# Designing a minibinder against an EthD family reductase

The starting design is a helical minibinder of 93 residues, and its target is a bacterial EthD family reductase, or possibly one domain of it. All structures and effects on binding described here come from computer prediction, not laboratory measurement.

Target sequence: MIRVSVLYPASEGKKFDVDYYKNKHMKLATERLKPFGLIRTEVDKGVAGGTPGAAAPYVAACHFYFNAIADFQKGMGTHGKELIADIPNYTNIQPQIQISEIIG

Starting design: SNNMTPEEEAAEAEYDRLFELYAKDGDKELKAALKKLQAQAEKYKDESPAVAQLLEQVNEALEKGEYGYFIIFMMSNTPMVNAVLARLAKKNQ

Co-folded model of the target and the binder:
């Protein structure tokens, strides 16, 4: 099982519309990727950093779960442009992506 | 705080432009932008492993005509891509 993490770094002067992200973008992404073996999604709002009083390094994140990287790649090959084109509707933050194997 | 250098600002703008070209106007305009980036990166590939890495991805995208993979590469390597774009912007001063 793999996890695709999309992280939005906190940055001064940037915006992030959590309601659109949760209720529009992530619903769209789930609907488009489900036929490609999407297992589940998680949508996160940043709360804090790792030290007392620290701000969250990421204002928001999501996670997509698949059995294999190839399933994600096929879904993005079919719907990636639409999903990427929707990003400016909720943020001007440059997202960062990591794909992880779940080993525990 | 607004601590970016002019080169870092130009890099962020170019990163955003490449992303927008893919999202809105499709592959023709992105191909042209990648050919310009290719020419710039080729000049400095021997000076920086990061420039060479970006150039390899640009070459693959142009060769295969698969620009979505390049955008995923950018999003997977955002700090390195911005650093390379800033270096290339400084070299054009």
């Amino acid at each position: 099982m793999i996890r695709v993490s999309v992280l939005y770094p906190a940055s001064e002067g940037k915006k992030f519309d959590v309601d659109y992200y949760k209720n529009k973008h992530m619903k769209l992404a789930t609907e488009r990727l489900k036929p490609f073996g999407l297992i589940r999604t998680e949508v996160d709002k940043g709360v804090a950093g790792g030290t007392p009083g620290a701000a969250a390094p990421y204002v928001a994140a999501c996670h997509f779960y698949f059995n294999a990287i190839a399933d994600f790649q096929k879904g993005m090959g079919t719907h990636g442009k639409e999903l990427i084109a929707d990003i400016p509707n909720y943020t001007n933050i440059q997202p960062q992506i990591q794909i992880s194997e779940i080993i525990g | 705080s607004n601590n970016m250098t002019p080169e870092e600002e130009a890099a962020e703008a170019e990163y955003d432009r490449l992303f927008e070209l893919y999202a809105k106007d499709g592959d023709k305009e992105l191909k042209a932008a990648l050919k310009k980036l290719q020419a710039q990166a080729e000049k400095y590939k021997d000076e920086s492993p990061a420039v060479a890495q970006l150039l390899e991805q640009v070459n693959e995208a142009l060769e295969k005509g698969e620009y979505g993979y390049f955008i995923i590469f950018m999003m997977s390597n955002t700090p390195m891509v911005n650093a390379v774009l800033a270096r290339l912007a400084k070299k054009n001063q």

The binder's first helix runs along the target. Its Glu12 forms a salt bridge with target Lys14, while Tyr15 and Asp16 meet target Gln94 in a loop. Further along, Phe19, Tyr22 and Ala23 cover a helical patch comprising target Lys81, Ile84, Ala85, Ile87 and Pro88. Asp27, in binder helix 2, pairs with that same Lys81.

Binder helices 4 and 5 address the target's Gln94 to Ile97, where the loop becomes a strand. Met75 lies against target Ile84, Pro95 and Ile97, while Thr78, Pro79 and Asn82 line the neighbouring stretch. All mutations below are in the binder.

## Step 1: Asp16 to Gln, Asp27 to His, Met75 to Asn

This variant is far less likely to bind, by the model, which cannot place it confidently. The mutations alter a hydrogen bond partner of target Gln94, remove the charge facing target Lys81 and put a polar group on a hydrophobic patch. Any of them could be responsible.

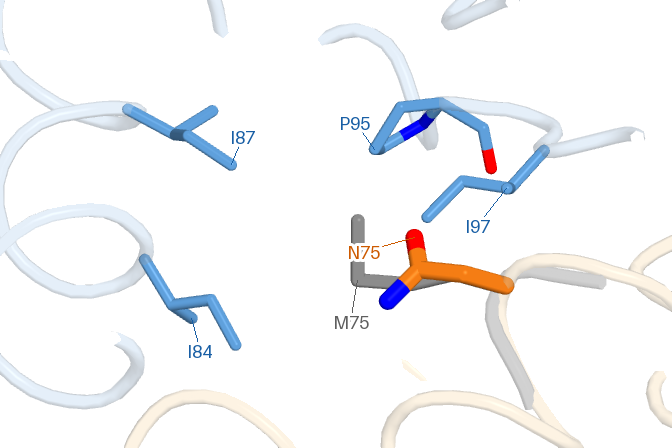
Met75 to Asn, laid onto the earlier design's pose, near target Ile84, Pro95 and Ile97, with the old side chain gray, the new one orange and target residues blue. Throughout, dashed lines are the polar contacts of just the one model drawn; the text goes by what most predictions agree on, which may be fewer bonds.

## Step 2: Tyr22 to Asp

Predicted affinity is much lower. The tyrosine ring rests against target Lys81 and Ile84, whereas the variant has no reliable pose. Aspartate might seem a natural partner for lysine, but it probably cannot replace the ring's broad surface.

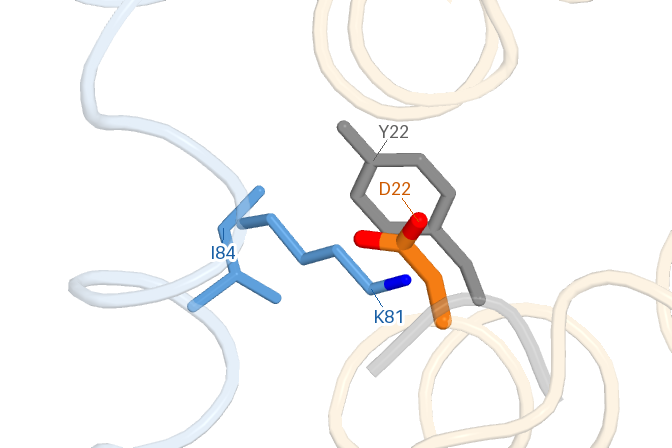
Tyr22 to Asp beside target Lys81 and Ile84.

## Step 3: Tyr15 to Asn, Asp16 to Arg, Asn82 to Asp

The combination is predicted to be very harmful, and the binder's placement becomes uncertain. All three original residues contact target Gln94, Tyr15 by packing and the others by hydrogen bonds. Changing their sizes and charges together plausibly dismantles the glutamine's surroundings.

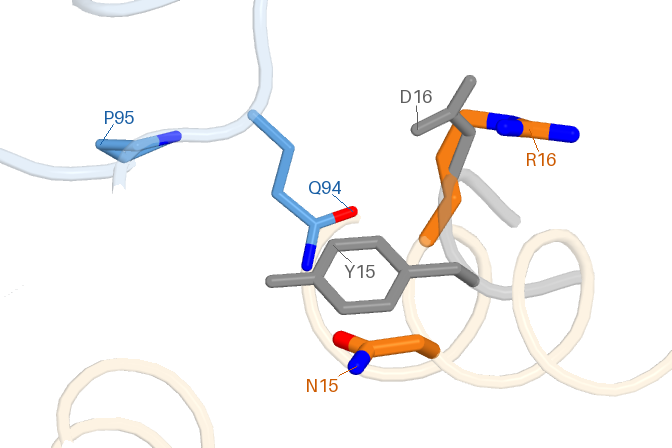
Tyr15 to Asn and Asp16 to Arg near target Gln94 and Pro95.

## Step 4: Glu12 to Gln, Tyr15 to His, Asp16 to Ala

By the model, binding is less likely, and no dependable arrangement emerges. Glutamine lacks the charge that pairs with target Lys14, histidine offers target Gln94 a smaller ring, and alanine has no hydrogen bonding side chain. These helix 1 effects cannot be separated.

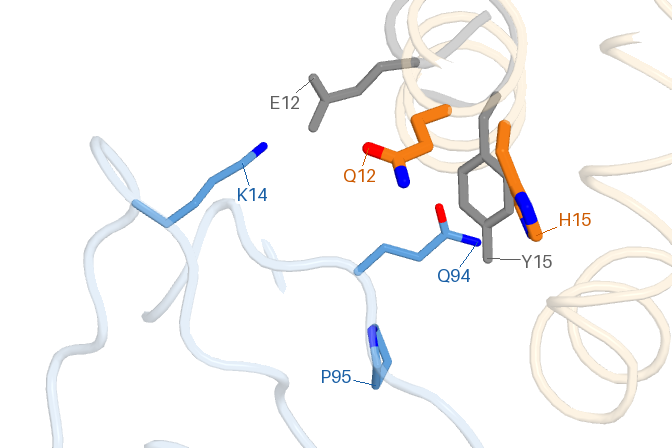
Tyr15 to His and Glu12 to Gln near target Lys14, Gln94 and Pro95.

## Step 5: Ser1 to Gly, Thr78 to Gln

Predicted affinity falls sharply, leaving the pose unresolved. The terminal Ser1 only grazes target Glu12, but Thr78 sits against target Gln94 and hydrogen bonds to the backbone of target Pro95. Thr78 is thus the likelier cause, as a longer side chain may overshoot that backbone.

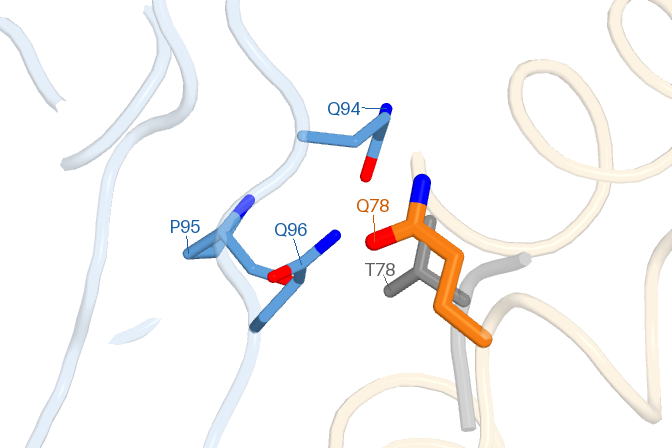
Thr78 to Gln beside target Gln94, Pro95 and Gln96.

## Step 6: Asp16 to Asn, Phe19 to Met, Val51 to Ile

This variant is more likely to bind, by the model, and becomes the best design so far. Asn16 retains the hydrogen bond to target Gln94 without the charge. Met19 keeps only Ile84 of phenylalanine's three target partners, while binder Ala23 gains contact with that isoleucine. Position 51, in helix 3, makes no lasting target contact in either form. The flexible methionine may let helix 1 settle better, but no single mutation can be credited.

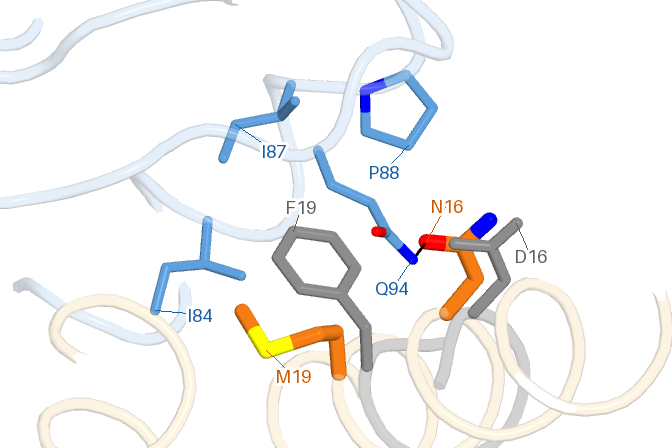
Phe19 to Met and Asp16 to Asn with target Ile84, Ile87, Pro88 and Gln94.

## Step 7: Ala23 to Asn

The mutation is predicted to be strongly harmful. Alanine's methyl group nestles against target Ile84 and Ala85, and with asparagine the model finds no convincing complex. This close, nonpolar spot probably has little room for a larger, polar group.

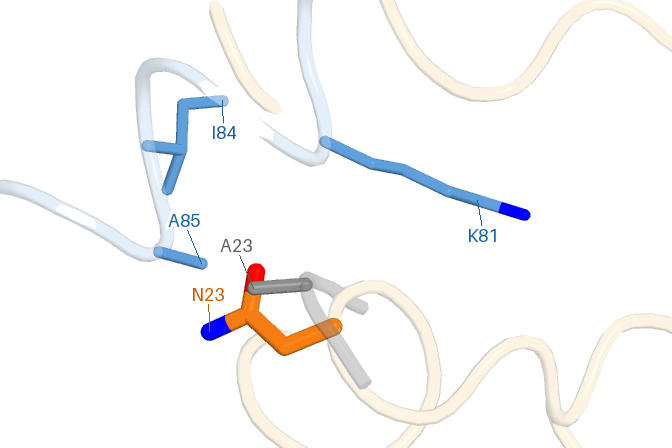
Ala23 to Asn facing target Lys81, Ile84 and Ala85.

## Step 8: Glu12 to Tyr

Predicted affinity is higher, so the tyrosine is carried forward. The salt bridge with target Lys14 gives way to packing against Lys14 and Gln94, plus a hydrogen bond from the binder's backbone to Gln94. Lysine's hydrocarbon stem can support a ring, which may compensate for the lost charge pair.

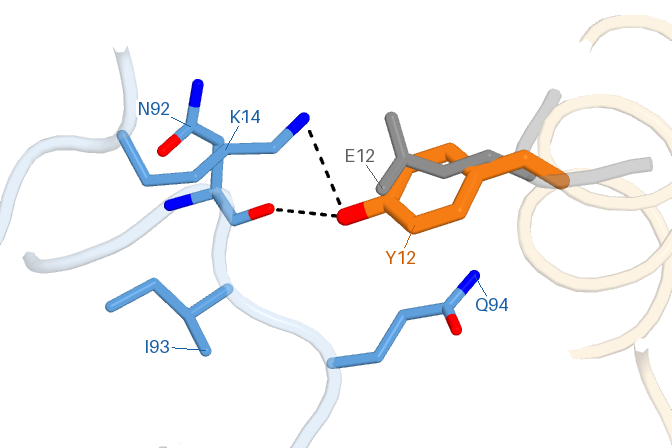
Glu12 to Tyr among target Lys14, Asn92, Ile93 and Gln94.

## Step 9: Asn16 to Val, Asp27 to Glu

The model makes this variant much less likely to bind and gives it no trustworthy pose. Valine cannot reproduce asparagine's hydrogen bond to target Gln94. Glutamate preserves the charge facing target Lys81, but its extra length could upset the salt bridge.

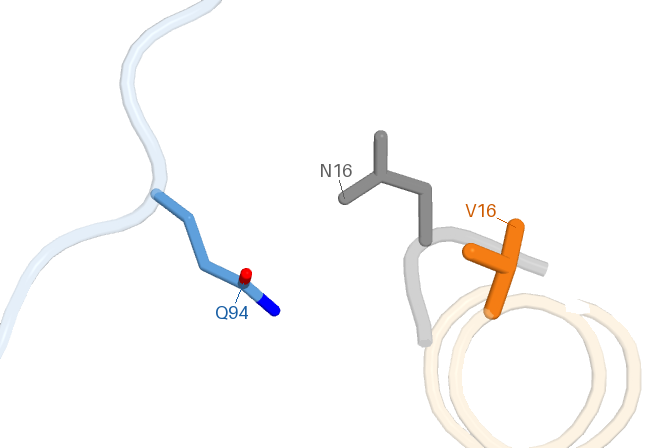
Asn16 to Val beside target Gln94.

## Step 10: Ser1 to Lys, Ala23 to Trp, Asn82 to Gln

Together these are predicted to be very harmful, with no settled placement. Ser1 has no stable target contact, and Gln82 lengthens a hydrogen bond partner of target Gln94. Tryptophan is a strong suspect, since it puts great bulk against target Ile84 and Ala85, where even asparagine fares badly.

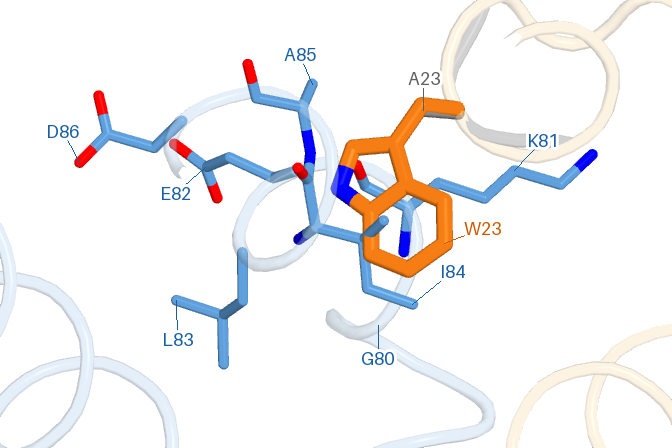
Ala23 to Trp, laid onto the earlier design's pose, against target residues Gly80 to Asp86.

## Step 11: Tyr22 to Phe

Predicted affinity is far lower. Phenylalanine still lies against target Lys81 and Ile84, so the contacts do not explain the loss. Only the hydroxyl is missing. With step 2, this suggests that the position needs both the ring and its polar tip.

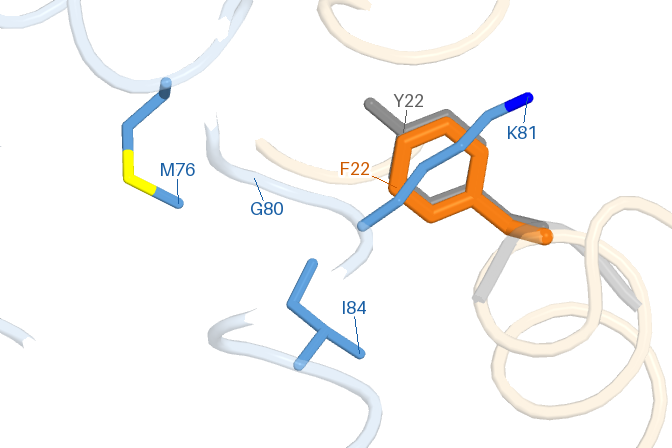
Tyr22 to Phe near target Met76, Gly80, Lys81 and Ile84.

## Step 12: Tyr12 to Met, Asp27 to Ser, Ile72 to Tyr

Binding becomes far less likely, by the model, and the pose is in doubt. The mutations remove the ring on target Lys14 and the charge facing target Lys81. They also enlarge a helix 4 residue that only brushes target Met76 and Ile97, perhaps crowding it.

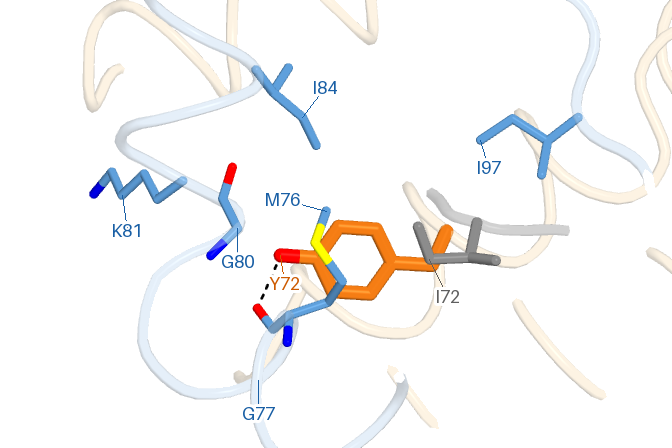
Ile72 to Tyr near target Met76, Lys81, Ile84 and Ile97.

## Step 13: Tyr69 to His, Ile72 to Val, Thr78 to Ile

This set is predicted to be highly harmful, and the model cannot position the binder reliably. Tyr69 and Ile72 make only glancing contacts, with target Gln73 and with target Met76 and Ile97, respectively. Isoleucine at 78 lacks a hydroxyl to offer the backbone of target Pro95, a plausible though unisolated cause.

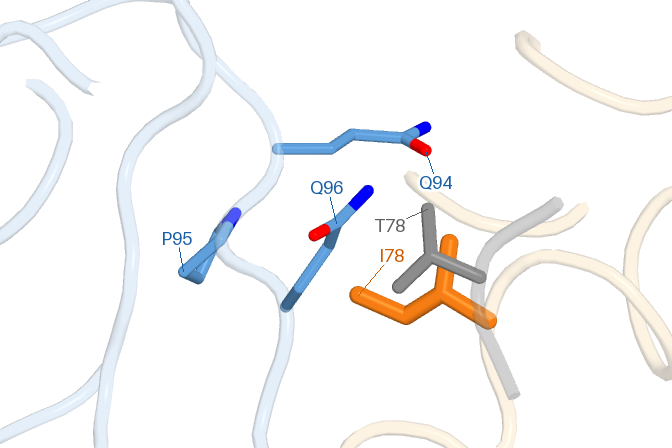
Thr78 to Ile beside target Gln94, Pro95 and Gln96.

## Step 14: Asn16 to Asp, Asp27 to Tyr, Met75 to Leu

Predicted affinity drops steeply, and no clear binding arrangement remains. Asp16 already hydrogen bonds to target Gln94 in the starting design, so suspicion falls mainly on the others. Tyr27 cannot form a salt bridge with target Lys81, and branched leucine may fit target Pro95 and Ile97 less well than methionine.

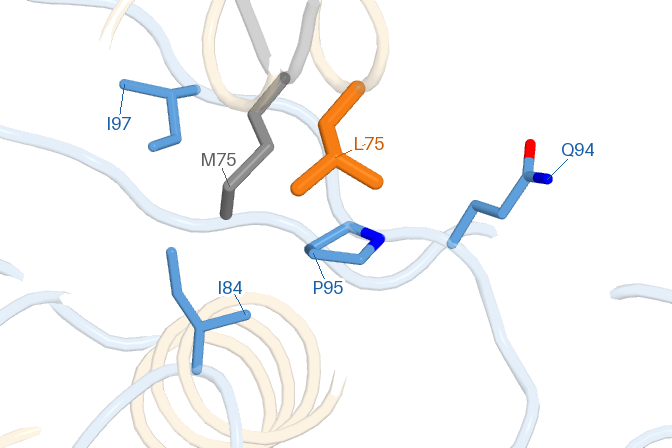
Met75 to Leu, laid onto the earlier design's pose, near target Ile84, Pro95 and Ile97.

## Step 15: Tyr69 to Lys, Ile72 to Leu

The pair is predicted to be helpful, and both are kept. Leu72 packs against target Phe72 and Met76, where isoleucine made only light contact with Met76 and Ile97. Lys69 gives up the faint contact with target Gln73, and binder Thr78 stops packing against target Gln94. Leucine's shape may suit this hydrophobic patch, although Lys69 could also contribute.

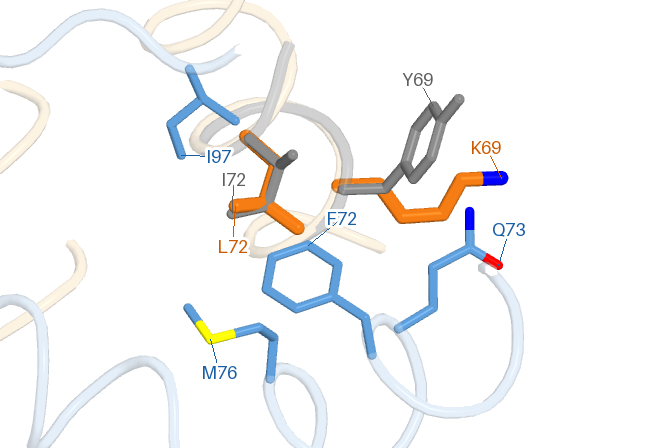
Ile72 to Leu and Tyr69 to Lys near target Phe72, Gln73, Met76 and Ile97.

## Step 16: Tyr12 to Glu

Predicted affinity is essentially unchanged, and the best design so far retains tyrosine. Glutamate trades the packing and hydrogen bonds, which now include one to the backbone of target Asn92, for the original salt bridge with target Lys14. Elsewhere, binder Asn2 meets target Glu12, and Thr78 regains its packing on target Gln94. The two arrangements appear comparable here.

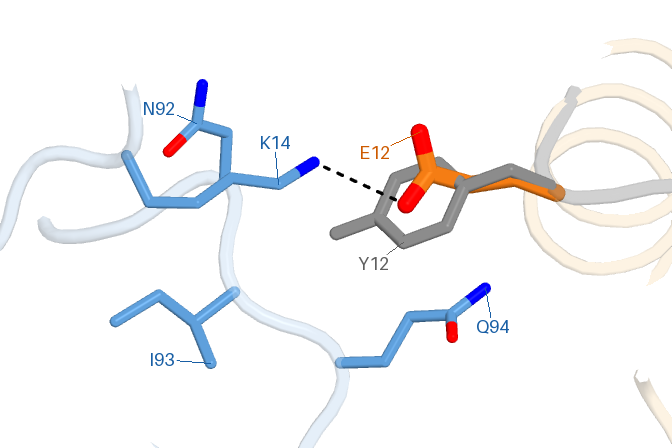
Tyr12 to Glu among target Lys14, Asn92, Ile93 and Gln94.

## Step 17: Tyr12 to Glu, Glu20 to Ala, Asp25 to Gly

By the model, this variant is more likely to bind, and all three mutations are adopted. Glu12 again pairs with target Lys14. Position 20 has no persistent target contact before or after, while Gly25, in the loop after helix 1, gives up a salt bridge and only skims target Lys81.

Meanwhile, the backbone of binder Tyr22 gains a hydrogen bond to Lys81, binder Lys24 reaches target Ala85, and Thr78 packs on target Gln94 again. Since Glu12 alone is neutral, the gain probably involves Ala20, Gly25 or both. Glycine's flexibility may let the end of the helix sit closer.

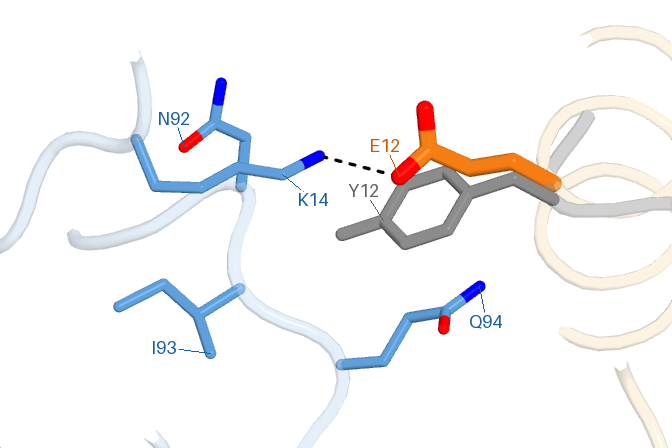
Tyr12 to Glu, shown in this variant with target Lys14, Asn92, Ile93 and Gln94.

## The resulting design and what the target wants

The best design overall comes from step 17. It has a confidently modelled interface and is predicted to be far more likely to bind than the start. It carries Asn16, Met19, Ala20, Gly25, Ile51, Lys69 and Leu72, with position 12 back at glutamate.

Final design: SNNMTPEEEAAEAEYNRLMALYAKGGDKELKAALKKLQAQAEKYKDESPAIAQLLEQVNEALEKGEYGKFILFMMSNTPMVNAVLARLAKKNQ

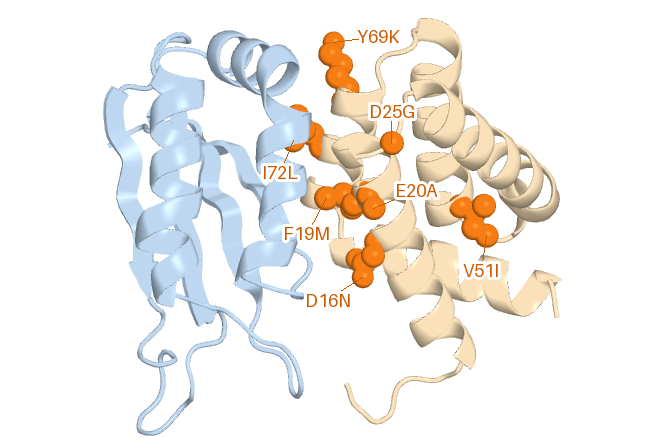
The whole final complex, with the target pale blue, the binder pale orange and side chains that differ from the start shown as orange spheres.

Against the target's helical patch, the predictions favor tyrosine at binder position 22 and a small alanine at 23, the preferences best supported by single mutations. They also favor Asp27 opposite target Lys81, and hydrophobic Leu72 and Met75 against target Phe72, Met76, Ile84, Pro95 and Ile97.

Around target Gln94 and Gln96, they favor packing from binder Tyr15 and Pro79, with short hydrogen bonding side chains at Asn16, Thr78 and Asn82. Binder position 12 can meet target Lys14 with either glutamate or tyrosine.

The predictions argue against enlarging Ala23 or replacing Tyr22, even with phenylalanine. Changes to Tyr15, Asp27, Met75, Thr78 and Asn82 also look risky, though these appear only in combinations. Similar chemistry is no guarantee at this site: size and shape seem to matter as much as charge.